# An antibody Fv against archaeal ribosomal protein uS19

The target was uS19, a protein of the small ribosomal subunit in Archaea. The site addressed by the antibody combined a stretch of strand, short helical segments and neighboring loops, with hydrophobic side chains lying among charged ones.

Target sequence: MSSDYQIGHEGEFTYRGHTLEELQEMTLEEVAELLPARQRRTIERGLSPEQEKLREEAREADPDATADDPIRTHLRDMPILPAFVGLTFAVHAGQSFERVEVEPEMIGHYLGEFQLTRQSVEHGQAGIGATRSSKFVPLK

Starting Fv: VH: QVQLVQSGAEVKKPGASVKVSCKASGYGGDLIDAHWVRQAPGQGLEWMGYIFPDPGFAKYNEKFRGKATMTSDTSASTAYMELSSLRSDDTAVYYCARGSDDHPALAYWGQGTTVTVSS VL: DIVMTQSPSTLSASVGDRVTITCKASQDVDKSLAWYQQKPGKAPKLLISDATTLQSGVPSRFSGSGSGTEFTLTISSLQPDDFATYFCQQLWSTPFTFGQGTKLEIK

A model of the two together, with the target as the first chain:
Amino acid sequence: MSSDYQIGHEGEFTYRGHTLEELQEMTLEEVAELLPARQRRTIERGLSPEQEKLREEAREADPDATADDPIRTHLRDMPILPAFVGLTFAVHAGQSFERVEVEPEMIGHYLGEFQLTRQSVEHGQAGIGATRSSKFVPLK
Amino acid sequence: QVQLVQSGAEVKKPGASVKVSCKASGYGGDLIDAHWVRQAPGQGLEWMGYIFPDPGFAKYNEKFRGKATMTSDTSASTAYMELSSLRSDDTAVYYCARGSDDHPALAYWGQGTTVTVSS
Amino acid sequence: DIVMTQSPSTLSASVGDRVTITCKASQDVDKSLAWYQQKPGKAPKLLISDATTLQSGVPSRFSGSGSGTEFTLTISSLQPDDFATYFCQQLWSTPFTFGQGTKLEIK
Repeated sequence: MSSDYQIGHEGEFTYRGHTLEELQEMTLEEVAELLPARQRRTIERGLSPEQEKLREEAREADPDATADDPIRTHLRDMPILPAFVGLTFAVHAGQSFERVEVEPEMIGHYLGEFQLTRQSVEHGQAGIGATRSSKFVPLK
Repeated sequence: QVQLVQSGAEVKKPGASVKVSCKASGYGGDLIDAHWVRQAPGQGLEWMGYIFPDPGFAKYNEKFRGKATMTSDTSASTAYMELSSLRSDDTAVYYCARGSDDHPALAYWGQGTTVTVSS
Repeated sequence: DIVMTQSPSTLSASVGDRVTITCKASQDVDKSLAWYQQKPGKAPKLLISDATTLQSGVPSRFSGSGSGTEFTLTISSLQPDDFATYFCQQLWSTPFTFGQGTKLEIK
């Protein structure tokens, strides 16, 4: 229920007191200070080569172009950074890719949290959900 | 099987609001995502949006932004949709629906809630 | 928004007929397309997911095909229970739009 963002009466988005425009002007290190502790530590230790490649692809992307040709990734555990807002990603979902259209409210979460299909066998956050979803419906 | 049970029919006057509920129950069924779909009398289906109950993120069809507010109560396995500033053209059947674990297509549907807005 | 156009709007057919309903997307939706059946006063029922995958409990006379922008729903031998309205829906990009529907009537 609680959230690190607010939507004002006039629809303005803020995240921990910052507008989207302010967040997008920050360095990665400045953004990390505002993120949840796990995401912050990941950035402070340095993104993996695959995460850094994805970040650079996102930095170079034209938002309108990603609507037609999404940025493909397997990185379900990539933190959603302010620079990702407005972009579309195609996130791996077991057998296929699933589109994730990044909105400001998603900042501070992971790309994999916004997939509509259930990926119970691989998720850190899925410990509780995986238990419930690991009960298979008969395939018949 | 998962069952989605919606709240009962509502009759409202213009300017009022209404809150429709959708409770998930049944074996193996949690409300992971909930979609809301509108069908005006004699018309087709219109996707209104979805909500992820955890973390409470809602994505709206822009047509309904400001009209509809989607919320949830994960402890009750219940999704809600509130319609504000009702007008006569908001008269419709409102469905909640959910995808399956394997695909996003809407495998499970509530029975529908008829909202009638009249003077 | 991706516009989904179904054809025909109304289809008259007899029991035993093979019928085909077409759904055309205004842009490439890959295989992210579903087919639903709806009877009067009832919620829609999912028939096909991912353009071609028949749902559990749906009779095998129903089949789906297509990818990209053009999709078909086929009923190989129409039964009395099949007279209903059919909708396609794309699940590629929000808003997840439906086609306008095809009413299948008894001839």

All structures here were predicted, and every binding outcome was computed from them rather than measured. Residues are numbered sequentially along each chain, not by an antibody scheme. Each variant carried one mutation and was compared with its parent, the best design up to that point.

In the starting model, heavy-chain D33, Y50, F52 and P104 and light-chain F96 gathered around target L116. Heavy-chain P55, F57 and K59 extended the CDR-H2 contact surface, CDR-L3 met target R99 and E101, and heavy-chain D101 formed a backbone-to-backbone hydrogen bond with target R118.

## CDR-H2 and the CDR-L3 edge

Bearing the heavy-chain F52Y mutation, the Fv was predicted to bind less strongly, and the parent was kept. The phenylalanine in CDR-H2 had rested against target F114, Q115 and L116, whereas the tyrosine variant could not be placed reliably. Tyrosine adds only a hydroxyl, so one plausible reading is that a longer, more polar side chain suited this largely hydrophobic patch poorly.

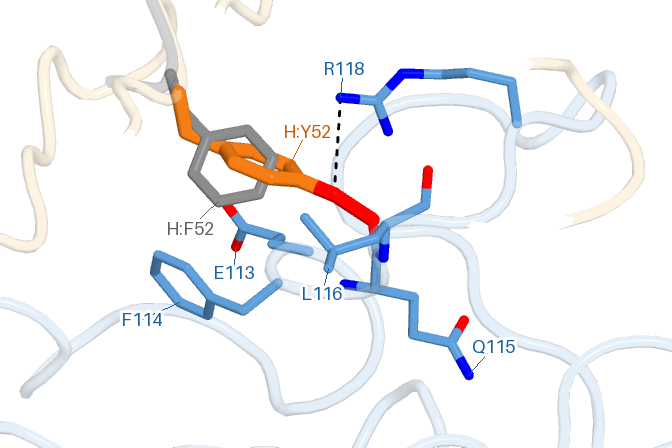
Heavy-chain F52Y, with the old side chain in gray, the new one in orange, and target E113, F114, Q115, L116 and R118 in blue. The close-ups each come from a single predicted structure, whose polar contacts are dashed; the text follows the consensus of the predictions, so the two can differ.

Introduced into CDR-L3, light-chain S93L was a roughly neutral change for predicted binding and was not carried forward. Serine had formed a hydrogen bond with target E101; leucine instead lay against target A67 and E101. The Fv also shifted, and heavy-chain D101 lost its backbone hydrogen bond to target R118. The added packing may have offset the lost polar contacts.

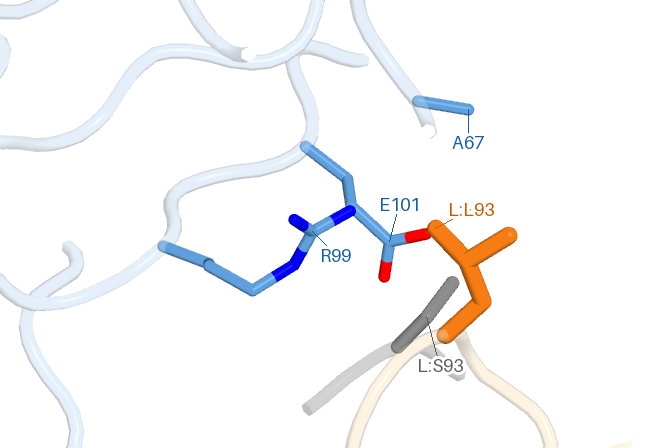
Light-chain S93L with target A67, R99 and E101.

Heavy-chain F57G versus the parent gave a large predicted advantage to the parent, which was retained. The CDR-H2 ring had spanned target E103, E105, M106 and F114, and without it no dependable binding arrangement emerged. An aromatic ring can cover both hydrophobic side chains and the carbon stems of glutamates. Glycine offers none of that surface and may also have loosened the loop.

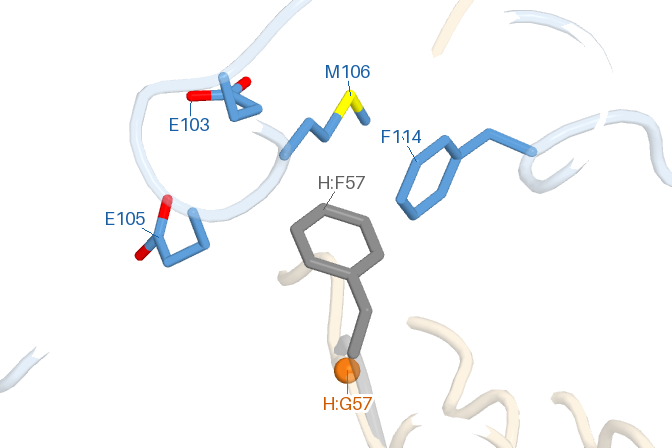
Heavy-chain F57G, with the variant laid onto the parent's pose, beside target E103, E105, M106 and F114.

According to the structural model, heavy-chain F52T greatly decreased binding, so phenylalanine stayed. Its contacts with target F114, Q115 and L116 gave way to a complex too uncertain to interpret. Threonine is short and carries a hydroxyl, and it probably supplied too little nonpolar surface to bridge target F114 and L116.

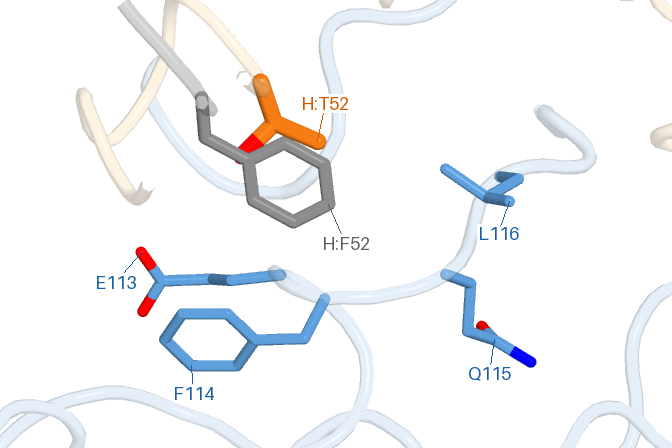
Heavy-chain F52T with target E113, F114, Q115 and L116.

## CDR-H1 and the surroundings of target L116

With heavy-chain Y27W, the Fv was predicted to bind about as strongly as before, and the mutation was set aside. Neither tyrosine nor tryptophan at this CDR-H1 position touched the target consistently, although the Fv settled somewhat differently. A larger ring presumably had little to offer without a surface to lie against.

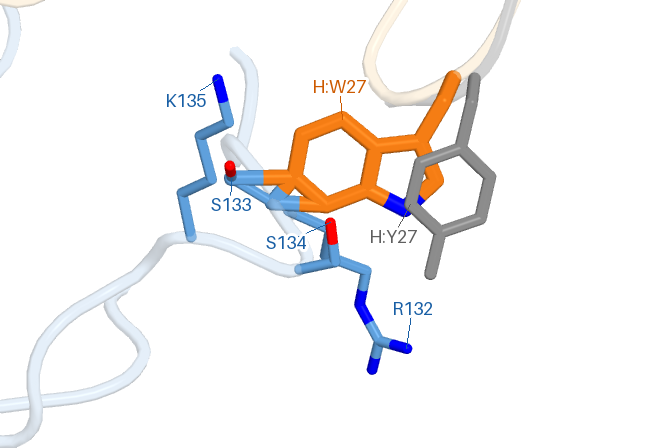
Heavy-chain Y27W with target R132, S133, S134 and K135.

Light-chain F96V was a major setback for predicted binding and was dropped. The phenylalanine had reached from CDR-L3 to target L116, while the valine variant had no well-defined position on the target. Valine is also hydrophobic, so the likely problem was size or shape. This position typically lies where the heavy and light chains meet, and the ring may have supported the surrounding binding surface as well.

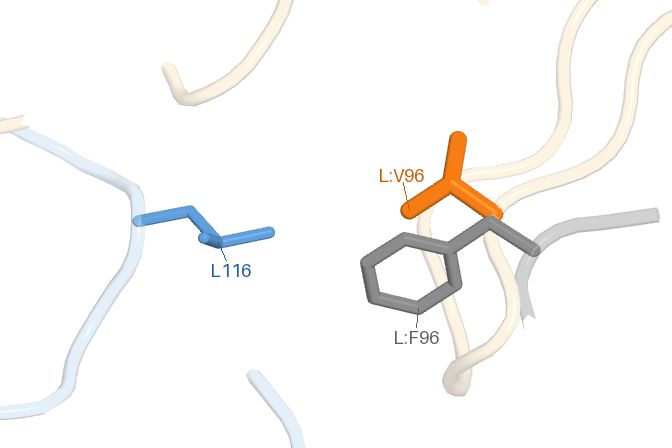
Light-chain F96V with target L116.

Heavy-chain P104L versus the parent was a tie in computed binding, leaving the parent in place. Proline in CDR-H3 had contacted target L116, and leucine reached both L116 and T117. However, light-chain F96 lost its own contact with target L116. A gain at the mutated residue may therefore have been cancelled next door, which is a reason to inspect the whole interface after any mutation.

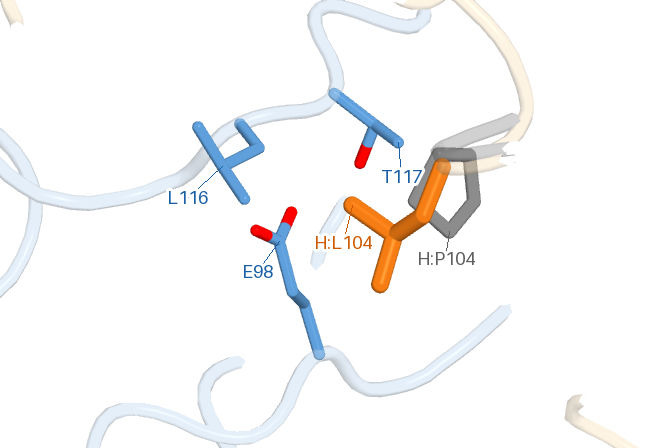
Heavy-chain P104L with target E98, L116 and T117.

In the model, heavy-chain P104I increased binding, and this variant became the parent. Isoleucine lay against target L116, as proline had. The Fv moved, and heavy-chain K59 lost its salt bridge to target E101, so the contacts alone did not explain the gain. Unlike leucine, though, isoleucine left light-chain F96 in touch with target L116. Its branch close to the backbone may have added hydrophobic bulk without crowding that neighbor.

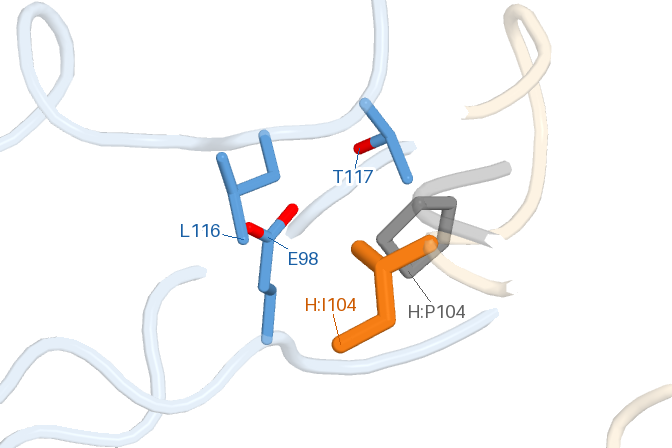
Heavy-chain P104I with target E98, L116 and T117.

Carrying heavy-chain G28M, the Fv was expected to bind with essentially unchanged strength, and glycine was retained. Both residues only grazed target R118, despite a shift in the Fv's placement. Methionine's long, flexible side chain apparently found nowhere useful to settle from this part of CDR-H1.

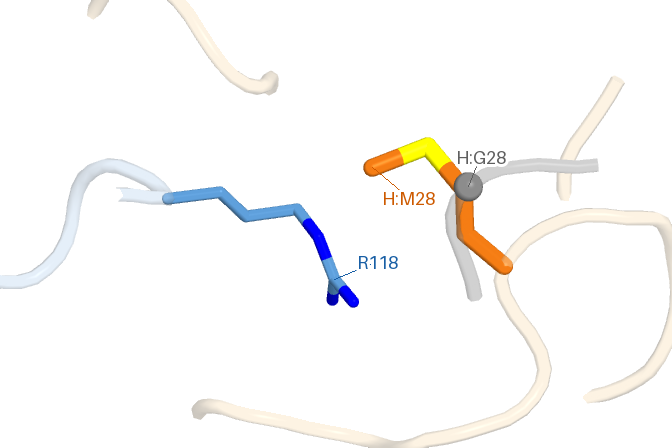
Heavy-chain G28M with target R118.

Introduced into CDR-H1, heavy-chain D33N was a large improvement for predicted binding and was carried forward alongside heavy-chain P104I. Aspartate had simply rested against target L116. With the Fv repositioned, asparagine kept that contact and added a hydrogen bond to the same residue's backbone. The two side chains are nearly equal in size, but an amide can donate a hydrogen bond and a charged carboxylate cannot. Removing a charge beside a hydrophobic residue probably also lowered the cost of excluding water.

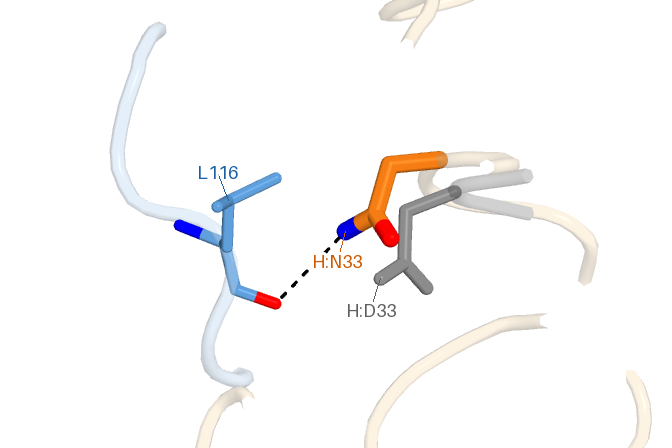
Heavy-chain D33N with target L116.

## CDR-H2 and the strand at target E101

Heavy-chain F52S versus the new parent came out heavily in the parent's favor for predicted binding, and the variant was discarded. Phenylalanine had still covered target F114, Q115 and L116, but with serine the model gave no trustworthy placement. As with threonine, a small polar residue seemed unable to replace the hydrophobic contact.

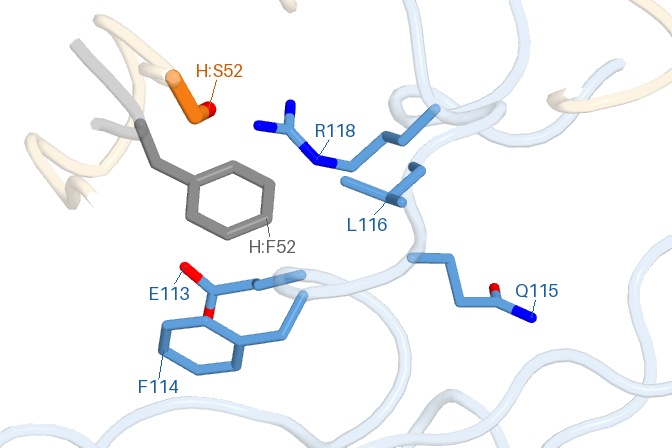
Heavy-chain F52S with target E113, F114, Q115, L116 and R118.

According to the model, heavy-chain D54G left binding largely unaffected, and it was not adopted. Neither residue made a persistent contact with the target. Elsewhere, heavy-chain H35 came against target L116 and heavy-chain I104 against target E98, with no evident benefit. The contrast with heavy-chain F57G suggested that the cost of glycine in this loop depended on what the deleted side chain had been touching.

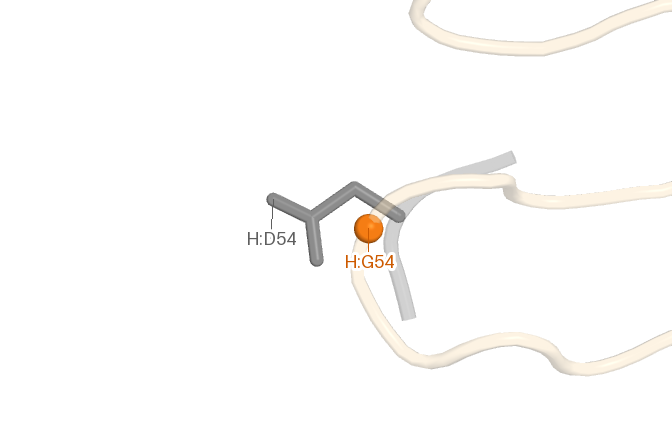
Heavy-chain D54G, with no target residue near enough to be drawn.

Bearing light-chain T94I, the Fv was predicted to bind far less strongly, so threonine stayed. It had formed hydrogen bonds to target E101 through both its backbone and its side chain, whereas isoleucine merely brushed that glutamate. The Fv shifted, and heavy-chain F57 lost contact with target E103. Isoleucine preserves threonine's branching but lacks its hydroxyl, which likely left the target carboxylate short of hydrogen-bond partners.

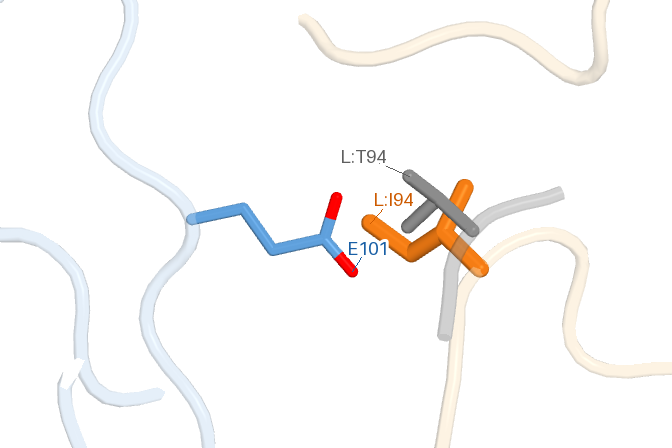
Light-chain T94I with target E101.

## The heavy-chain face along target H109 to L116

Heavy-chain N33Q was a neutral change for modelled binding, and asparagine remained. Glutamine reproduced both the contact with target L116 and the hydrogen bond to its backbone. Taken with the aspartate comparison, this implied that a neutral amide mattered more here than exact side-chain length.

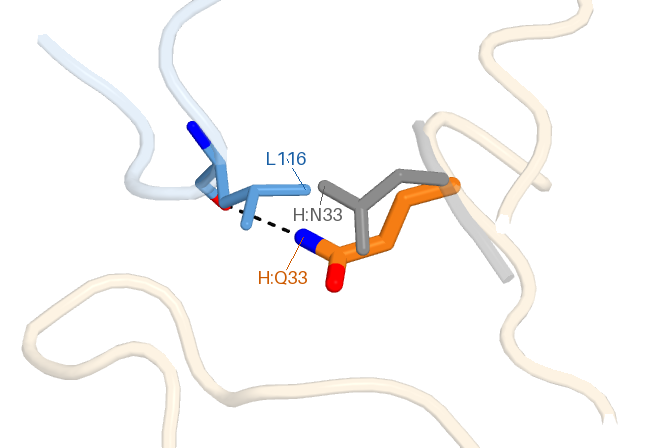
Heavy-chain N33Q with target L116.

Set against the parent, heavy-chain H35W produced a predicted tie and was not kept. Histidine had made only marginal contact with target L116. Tryptophan sat against it more fully, but light-chain F96 lost its contact there. As with heavy-chain P104L, the side chains appeared to compete for limited room around the same target leucine.

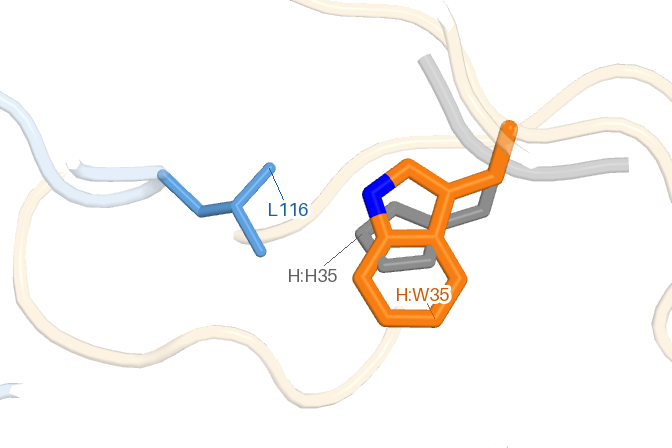
Heavy-chain H35W with target L116.

The model indicated that heavy-chain P55V left binding about the same, so proline was retained. Proline had touched target H109 and F114, and valine kept those contacts while adding target E113. Either compact nonpolar residue seemed adequate, and placing a little more hydrocarbon beside a glutamate probably earned little.

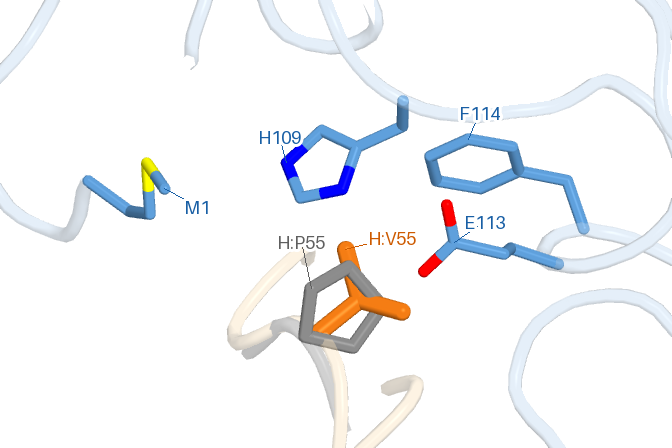
Heavy-chain P55V with target M1, H109, E113 and F114.

With heavy-chain F52L, the Fv was predicted to bind more strongly, and the mutation was carried forward. Leucine preserved phenylalanine's contacts with target F114 and L116 but gave up target Q115, while heavy-chain P55 gained contact with target E113. An aromatic ring was evidently dispensable. Leucine may have fitted the hydrophobic pair more neatly, supplying the nonpolar bulk that serine and threonine lacked without tyrosine's length and hydroxyl.

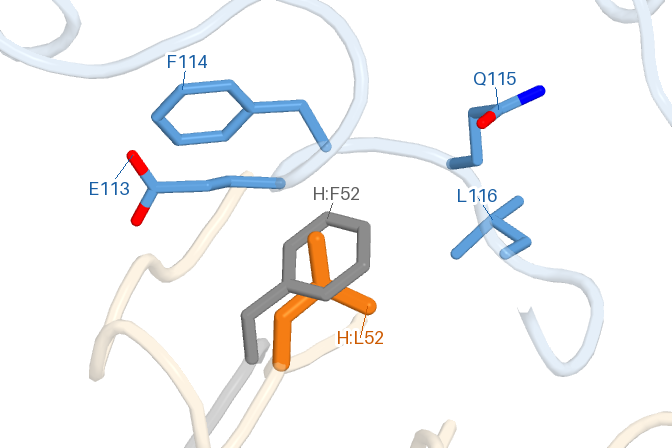
Heavy-chain F52L with target E113, F114, Q115 and L116.

## The interface as a whole

The best design of the series combined heavy-chain D33N, F52L and P104I. It was predicted to bind far better than the starting Fv, and its interface was modelled with confidence.

Final Fv: VH: QVQLVQSGAEVKKPGASVKVSCKASGYGGDLINAHWVRQAPGQGLEWMGYILPDPGFAKYNEKFRGKATMTSDTSASTAYMELSSLRSDDTAVYYCARGSDDHIALAYWGQGTTVTVSS VL: DIVMTQSPSTLSASVGDRVTITCKASQDVDKSLAWYQQKPGKAPKLLISDATTLQSGVPSRFSGSGSGTEFTLTISSLQPDDFATYFCQQLWSTPFTFGQGTKLEIK

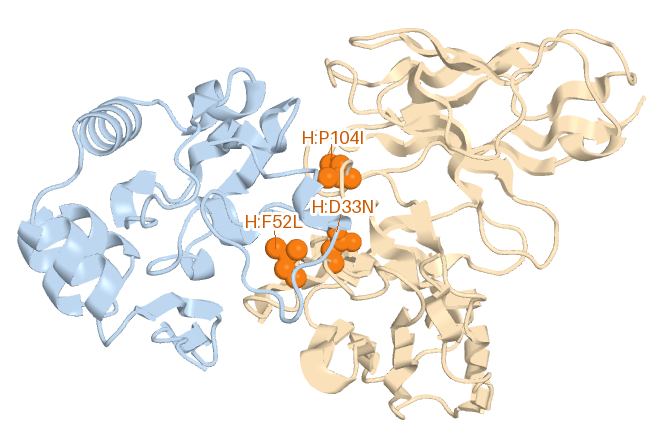
The whole final complex, with the target in pale blue, the Fv in pale orange and the side chains that differ from the start as orange spheres.

The predictions favored a closely fitted, uncharged enclosure for target L116, which every retained mutation touched. That meant leucine at heavy-chain 52, isoleucine at heavy-chain 104 and phenylalanine at light-chain 96, with asparagine or glutamine at heavy-chain 33 to bond to the target backbone. Beyond this center, they favored keeping the ring of heavy-chain F57 over target M106 and F114, and the hydroxyl of light-chain T94 against target E101.

Other contacts in the final model were never tested by mutation. Heavy-chain Y50 lay against target L116 and light-chain W92 against target R99. Salt bridges joined heavy-chain D30 and D101 to target R118, and heavy-chain K59 to target E103.

The changes to avoid, by these predictions, were hydroxyl-bearing residues at heavy-chain 52, a carboxylate at heavy-chain 33, small replacements for the rings at heavy-chain 57 and light-chain 96, and a nonpolar substitute for light-chain T94. Extra bulk at the periphery brought no computed gain, nor did new contacts that displaced existing ones. The models preferred hydrophobic side chains shaped to share the space around target L116, with hydrogen-bond donors placed where the target offered acceptors.